The target is an ArsR-type helix-turn-helix domain protein from Bacteroidota. Its binding site is a largely helical, hydrophobic surface with polar and charged edges.

Target sequence: MKPTIQNSIVLFKALSEITRLKIIWLLINIDSKICVSEIIEVLNQPQYNVSKHLRILRKAGLLEESKEGKWVYYYIKETDSEFILHLKKAISIISEKRHGC

Starting minibinder, 92 residues: SAEELARKAVGILLYLFVKAVKYALELIREFGRAHGKDSAPLEAEVTREARAFVEEYLRRIARPGEDLEALADETGRKLAEFFERAYAKMLQ

Computed backbone of the complex, before any changes:
């Protein structure tokens, strides 16, 4: 996906909430899929709030959802968008070094 | 810590902003060429405003007593507004 001014508007709006930034941070650092219950536990927030944020991030094109049996997993969307590649790079460089992510 | 995480979040947003401004400047130049417009004044304005934004927010994340989680939320909204304004000016 080629970057555009309009793409930047959509993406910065999706990232304009600290919980959503924490979700993206978590997913990039784990570098795999994670189920919604684990995200809720790490964030220590109500399920309805976490689910709302996941939906916003997915609609913005940052996350994908995968169903495996009864479980719903989320992971960073695979893409050739330079904006999303820069997002991944920035988070990888600035990542927390604490155990427990 | 929560404070350090929020500070890093603002840093990530500012890093992404710098990259996105480079793409916006390229689009502004291409739009001007395609429409017979001199894009240099708008490019200069966008560059100047982007630098001022980054400098202001770097100062704010270092300021004692700043609500860094609220700042992170504000940063994202202000960056989206920046690009909305730049796009509108390009089309004028």
């Amino acid at each position: 996906m080629k970057p555009t001014i309009q793409n930047s508007i959509v993406l910065f709006k999706a990232l304009s909430e600290i919980t959503r930034l924490k979700i993206i941070w978590l997913l990039i650092n784990i570098d795999s899929k994670i189920c919604v219950s684990e995200i809720i536990e790490v964030l220590n927030q109500p399920q309805y709030n976490v689910s709302k944020h996941l939906r916003i991030l997915r609609k913005a094109g940052l996350l994908e959802e995968s169903k495996e049996g009864k479980w719903v997993y989320y992971y960073i969307k695979e893409t050739d968008s330079e904006f999303i590649l820069h997002l991944k790079k920035a988070i990888s460089i600035i990542s927390e070094k604490r155990h427990g992510c | 810590s929560a404070e350090e995480l929020a500070r890093k979040a603002v840093g990530i947003l500012l890093y992404l902003f710098v990259k996105a401004v480079k793409y916006a400047l390229e689009l502004i130049r291409e739009f001007g060429r395609a429409h017979g417009k001199d894009s240099a004044p708008l490019e200069a304005e966008v560059t100047r405003e982007a630098r001022a934004f980054v400098e202001e927010y770097l100062r704010r994340i270092a300021r004692p007593g700043e609500d860094l989680e609220a700042l992170a939320d504000e940063t994202g909204r202000k960056l989206a507004e920046f690009f909305e304004r730049a796009y509108a000016k390009m089309l004028q």

Helix 1 of the binder runs from target W25 and I94, past L21, F12 and H86, to P3 and I5. Binder helix 3 lies along target I5, I9, F12 and K13 and reaches E17 and I18. Nothing here is measured in a lab: structures and outcomes alike are computed predictions. Each mutant is made from the running best and compared with it, and its swaps carry forward only if it ranks higher.

How does D73->S + L79->I look for binding? Binder D73 hydrogen-bonds to the backbone of target I18 and sits near target E17, while binder L79 rests on target F12. Very promising: predicted binding improves greatly, and this mutant becomes the running best. I79 keeps the F12 contact, and S73 only grazes target S16, E17 and I18. Relief of repulsion between the acidic D73 and E17 is a likely reason, though neither swap is tested alone.

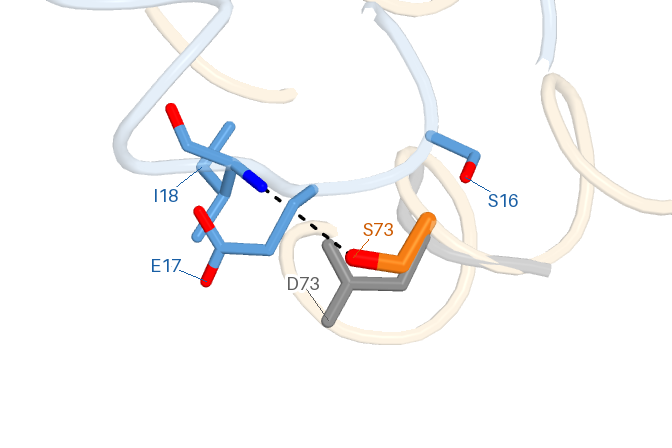
Binder D73->S, with the old side chain in gray, the new one in orange, and target S16, E17 and I18 in blue. The close-ups each come from a single predicted structure, whose polar contacts are dashed; the discussion ignores those that don't recur across predictions.

Is binding preserved with F83->Q, which replaces a binder ring lying across target I5, S8, I9 and F12? No, it is predicted to fall. Q83 hydrogen-bonds to S8 and still meets I9 and F12, but both it and binder A24 lose target I5. The new bond apparently cannot make up for the ring's broad hydrophobic cover.

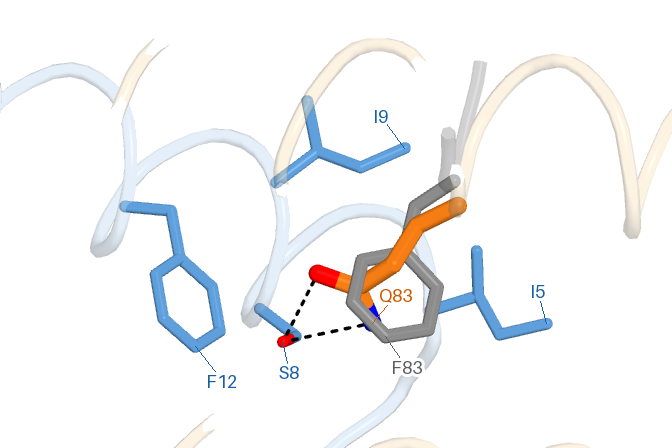
Binder F83->Q beside target I5, S8, I9 and F12.

Binder L13, on helix 1, sits against target F12, L15 and L21. Does L13->V improve or worsen binding? It worsens predicted binding sharply. V13 keeps F12 and L21 but falls short of L15. Elsewhere, binder Y15 loses target H86, while binder A6, A9 and Y23 gain contacts. Valine probably leaves this hydrophobic hollow underfilled.

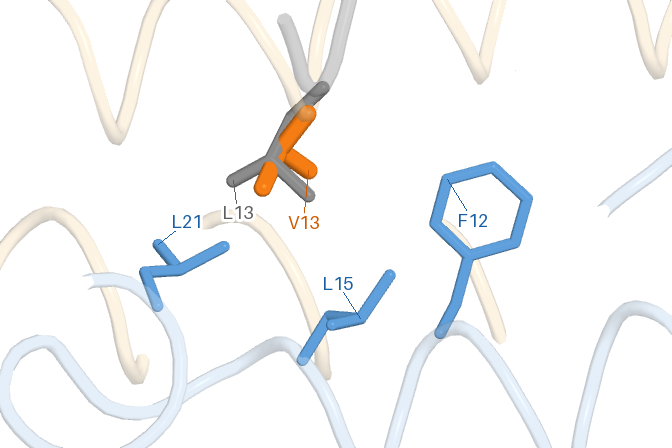
Binder L13->V with target F12, L15 and L21.

What is the outlook for K19->Q + A72->V? Binder K19 leans on target H86, and binder A72 just brushes target I18 and L21. Unremarkable: computed binding is about the same, so neither swap is kept. Q19 still meets H86, V72 reaches target E17, and binder L5 picks up target I18. The H86 contact seems not to need a positive charge.

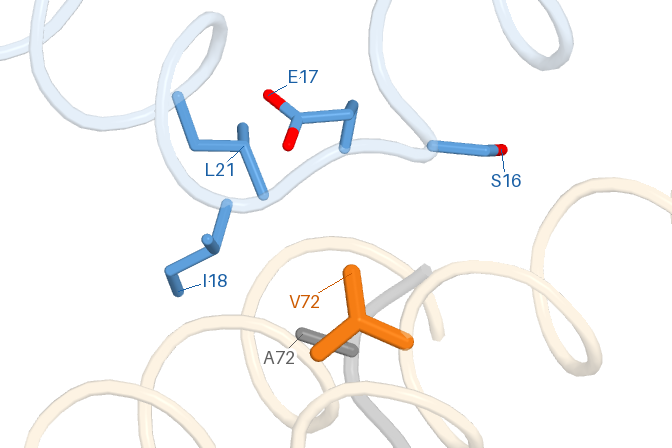
Binder A72->V near target S16, E17, I18 and L21.

Does binding hold up in K8->E + E84->L? Binder K8 lies on target W25 and I94, and binder E84 touches target I9 and forms a salt bridge with target K13. No, predicted binding drops steeply, and the binder cannot be placed reliably. Leucine cannot form that bridge, and glutamate may suit a tryptophan face less well than lysine does. Either swap could be responsible.

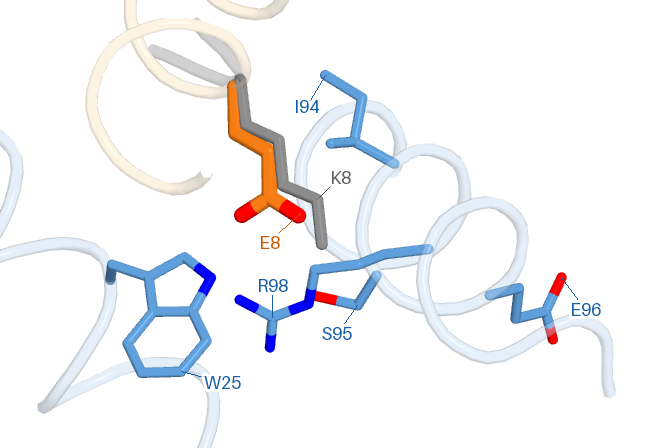
Binder K8->E with target W25, I94 and nearby residues.

Does L5->R + E84->V help or hurt? Binder L5 contacts target K22 and W25, and binder E84 again starts against target I9 and K13. It hurts badly in the prediction, leaving no dependable arrangement to inspect. This mutant also removes the salt bridge, which casts suspicion on that loss, but an arginine beside the positive K22 could be costly too.

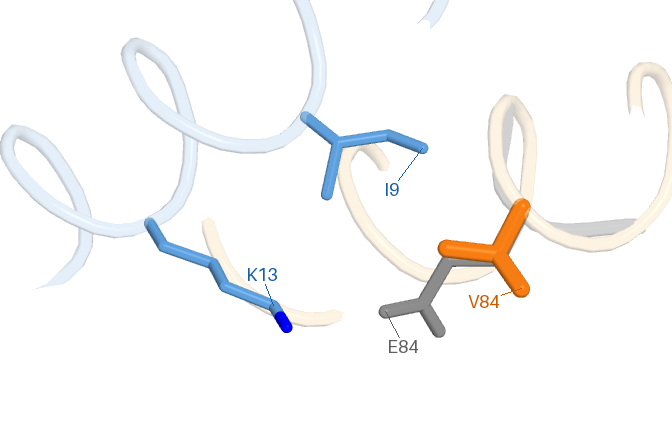
Binder E84->V, overlaid on the earlier design's pose, with target I9 and K13.

How does F83->V fare, at the binder position that covers target I5, S8, I9 and F12? Very poorly: modelled binding deteriorates greatly, and the docking becomes uncertain. Hydrophobic character alone seems insufficient. The longer glutamine costs less despite being polar, which suggests that this position needs reach.

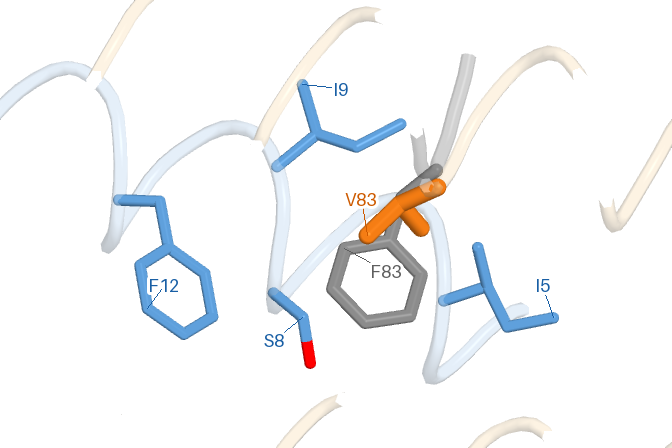
Binder F83->V beside target I5, S8, I9 and F12.

Is binding maintained in I12->L + L13->F? Binder I12 touches target W25, A90, I91 and I94, and binder L13 touches target F12, L15 and L21. No, it is computed to weaken. F13 retains the same partners, but L12 keeps only I91 and adds target L87. On helix 3, binder E69 loses target I18, and binder F83 loses target I5 and S8. The reshaped pair may nudge the whole binder out of its seat.

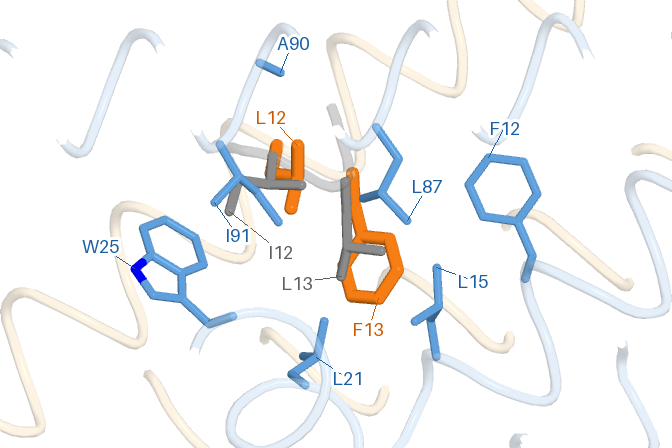
Binder I12->L + L13->F among target F12, L15, L21, W25, L87, A90 and I91.

Is A6->G + L13->A + Y23->T a gain or a loss? Binder A6 skims target I18, binder L13 meets target F12, L15 and L21, and binder Y23 contacts target P3 and hydrogen-bonds to target E82. It is a large predicted loss, with no trustworthy bound structure. Shrinking L13 is already costly with valine, but the missing tyrosine and a helix-loosening glycine may contribute as well.

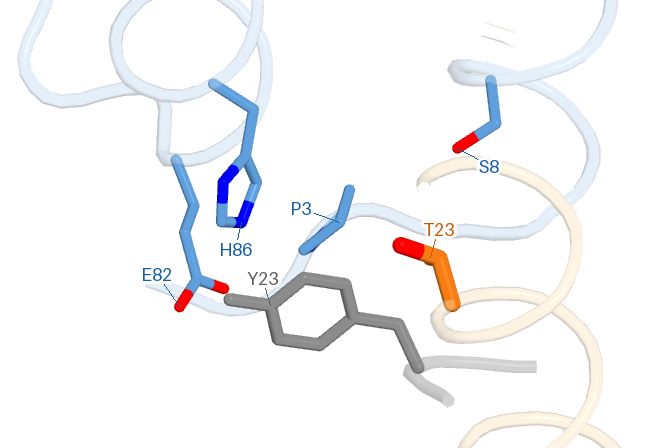
Binder Y23->T with target P3, S8, E82 and H86.

How do things look with A20->L + Y87->F? Binder A20 sits against target F12, while binder Y87 lies on target I5 and Q6 and hydrogen-bonds to the latter. Poor: expected binding is far weaker, and the model finds no convincing fit. Leucine may crowd F12, and phenylalanine lacks tyrosine's bonding hydroxyl, but this mutant cannot separate the two effects.

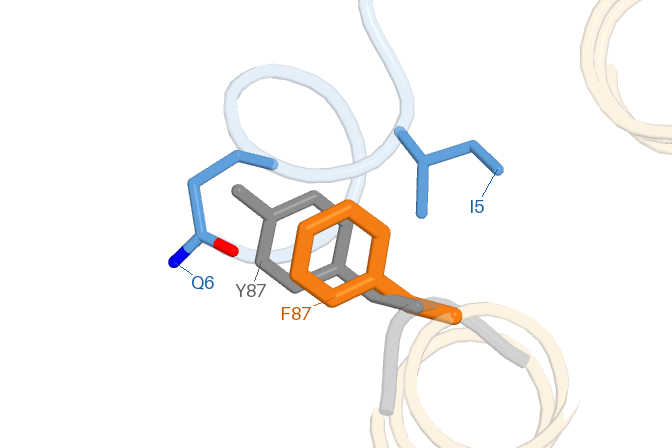
Binder Y87->F next to target I5 and Q6.

Binder L16 nestles among the target's F12, F83, H86 and L87. Is binding preserved with L16->H? No, it is predicted to be much reduced, and the binder's position is unresolved. A polar imidazole ring is probably expensive to bury in such oily surroundings.

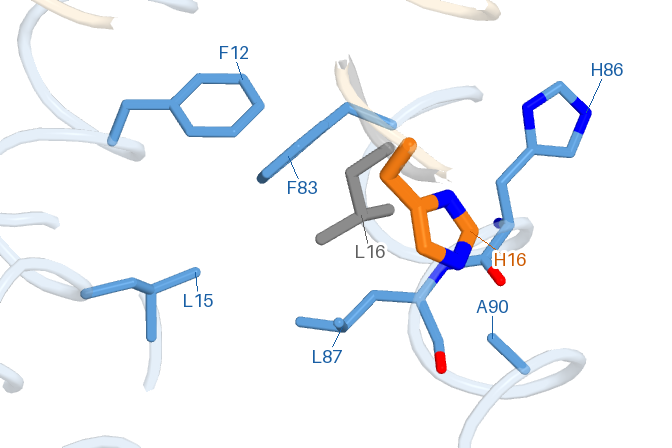
Binder L16->H among target F12, L15, F83, H86, L87 and A90.

Binder A9 makes only glancing contact with target I18 and L21. Does A9->L improve or worsen binding? It improves predicted binding greatly and joins the running best. L9 settles against target L21 and W25, binder Y23 gains a hydrogen bond to target H86, and binder A80 meets target F12. Leucine likely fills hydrophobic space that alanine leaves empty.

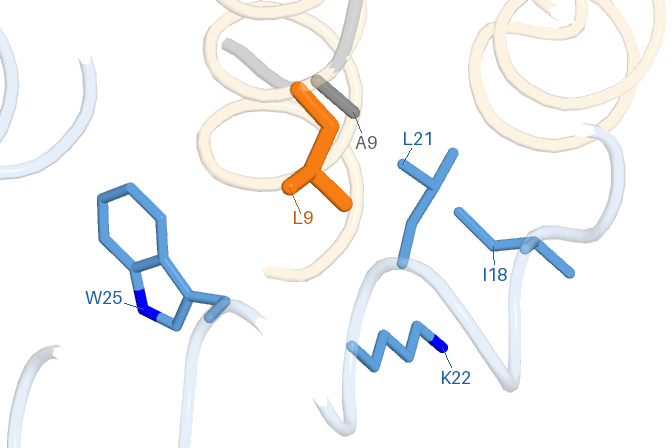
Binder A9->L with target I18, L21, K22 and W25.

What should we expect from A50->G + I79->M + Y87->E? Binder A50, on helix 2, has no lasting target contact, binder I79 touches target F12, and binder Y87 touches target I5 and Q6. Computed binding is essentially unchanged, and the running best stays. M79 keeps F12, while E87 keeps only I5. The target's F83 trades binder L16 for binder A20 and Y23, and binder M90 reaches I5. Tyrosine seems dispensable in this setting, which makes A20->L the likelier culprit in the earlier pair.

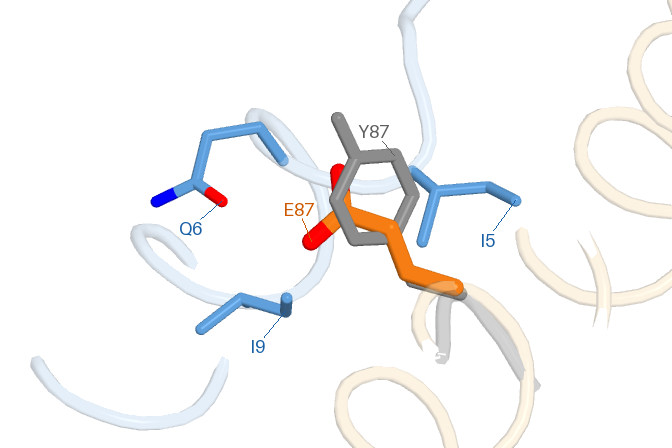
Binder Y87->E near target I5, Q6 and I9.

Is binding retained in E69->V + S73->I? Binder E69 rests on target I18 and forms a salt bridge with target K22, and binder S73 now hydrogen-bonds to the I18 backbone. No, predicted binding falls sharply. V69 makes no stable contact, and I73 touches I18 without the hydrogen bond. Binder A20 and A80 also lose target F12, and binder Y23 loses its bond to target H86. The polar pair may help hold the whole binder in register.

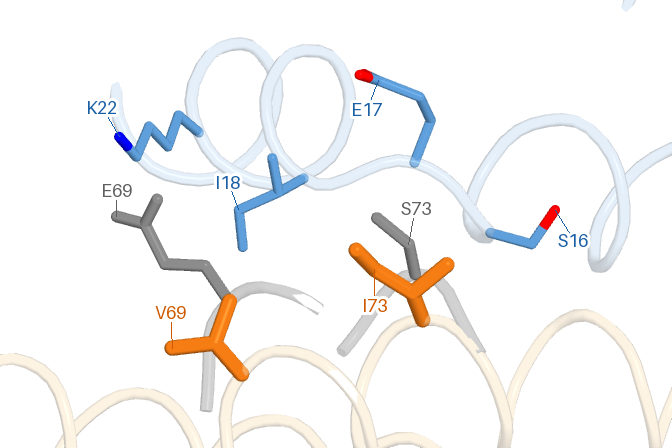
Binder E69->V + S73->I with target S16, E17, I18 and K22.

Which way does G11->L + I12->V + L27->E move binding? Binder G11 grazes target I94, binder I12 contacts target W25, A90, I91 and I94, and binder L27 lies on target I5. Predicted binding improves, and all three swaps enter the running best. L11 still only grazes I94, and V12 gives up W25. E27 meets target T4 and I5 and hydrogen-bonds to the I5 backbone. That bond may help, as may replacing a glycine within a helix, but neither is isolated here.

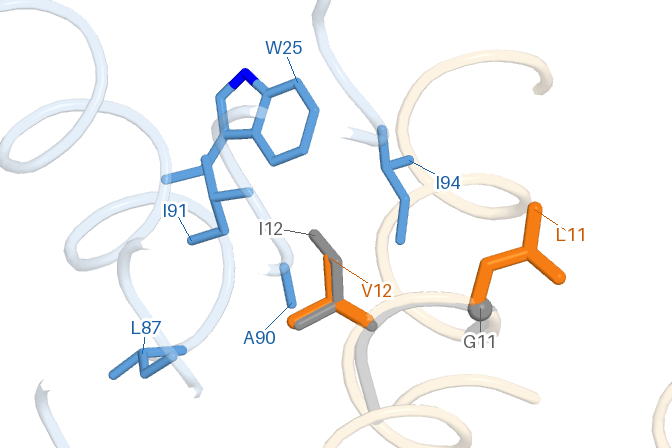
Binder G11->L + I12->V with target W25, L87, A90, I91 and I94.

Does V12->I + Y23->L preserve binding? Binder V12 touches target A90, I91 and I94, while binder Y23 lies against target K2, P3 and E82 and hydrogen-bonds to target E82 and H86. No, modelled binding declines. I12 regains target W25, but L23 scarcely reaches E82, and binder E26 loses its salt bridge with target K2. The contacts point to the missing tyrosine, though isoleucine could share the blame.

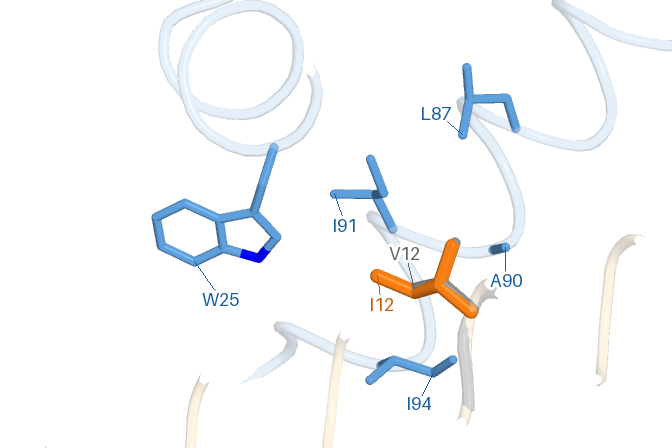
Binder V12->I with target W25, L87, A90, I91 and I94.

Binder A34, farther along helix 1, has no consistent contact with the target. Does A34->E strengthen or weaken binding? Neither: it looks neutral in the prediction and is not kept. E34 also stays clear of the target, which probably explains why the added charge matters little.

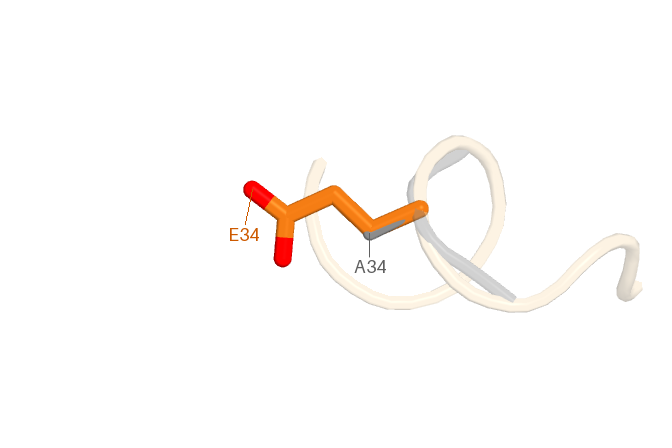
Binder A34->E, with no target residue near enough to be drawn.

How does K8->M + L9->F + Y15->Q look for binding? Binder K8 contacts target W25 and I94, binder L9 target L21 and W25, and binder Y15 target H86 and A90. Poor: predicted binding deteriorates. M8 keeps its partners and F9 adds target I18 and K22, but Q15 only skims A90. Binder L5 loses K22 and binder V12 loses target I91 and I94, although binder A20 gains the target's F83. The bulky F9 may displace its neighbours, or the loss of the Y15 ring may be what counts.

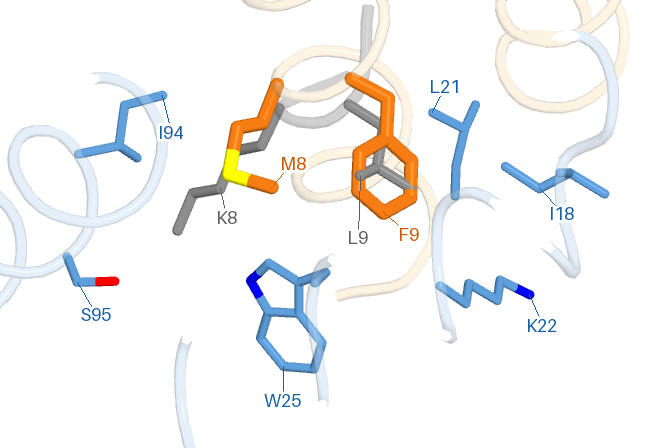
Binder K8->M + L9->F with target I18, L21, K22, W25, I94 and S95.

The best design overall carries A9->L + G11->L + I12->V + L27->E + D73->S + L79->I. It ranks far above the start, and its interface is predicted with confidence.

Its sequence: SAEELARKLVLVLLYLFVKAVKYALEEIREFGRAHGKDSAPLEAEVTREARAFVEEYLRRIARPGEDLEALASETGRKIAEFFERAYAKMLQ

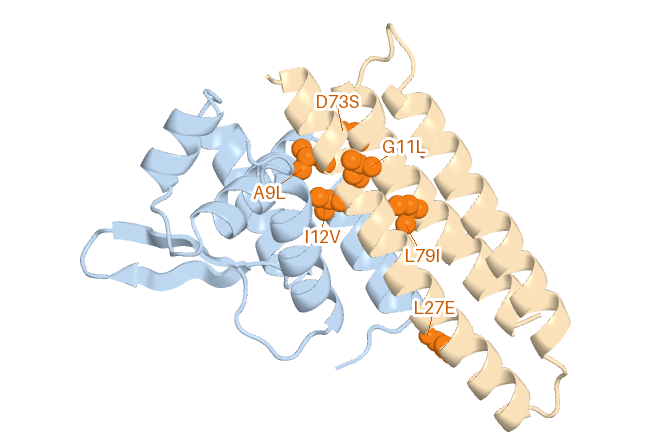
The whole final complex, with the target in pale blue, the binder in pale orange, and side chains that differ from the start as orange spheres.

For this target, the predictions favor closely fitted hydrophobic side chains on binder helices 1 and 3. Single swaps give the clearest evidence: leucine at binder position 9 against target L21 and W25, leucine at 13 reaching target L15, leucine at 16 beside target F12 and L87, and phenylalanine at 83 spanning target I5 to F12.

Around that core they favor polar partners, though this evidence comes from combined swaps. Binder E69 and E84 pair with target K22 and K13, binder Y23 hydrogen-bonds to target E82 and H86, and binder S73 and E27 bond to the target backbone at I18 and I5. Binder positions 19, 34, 50, 72, 79 and 87 appear more forgiving.

The predictions argue against shortening binder L13 or F83 and against polar side chains at 16 or 83. More tentatively, they disfavor extra bulk at binder L9, L13 or A20, an acid at 73 beside target E17, and trading the salt bridges and hydrogen bonds at the rim for plain hydrophobic contact.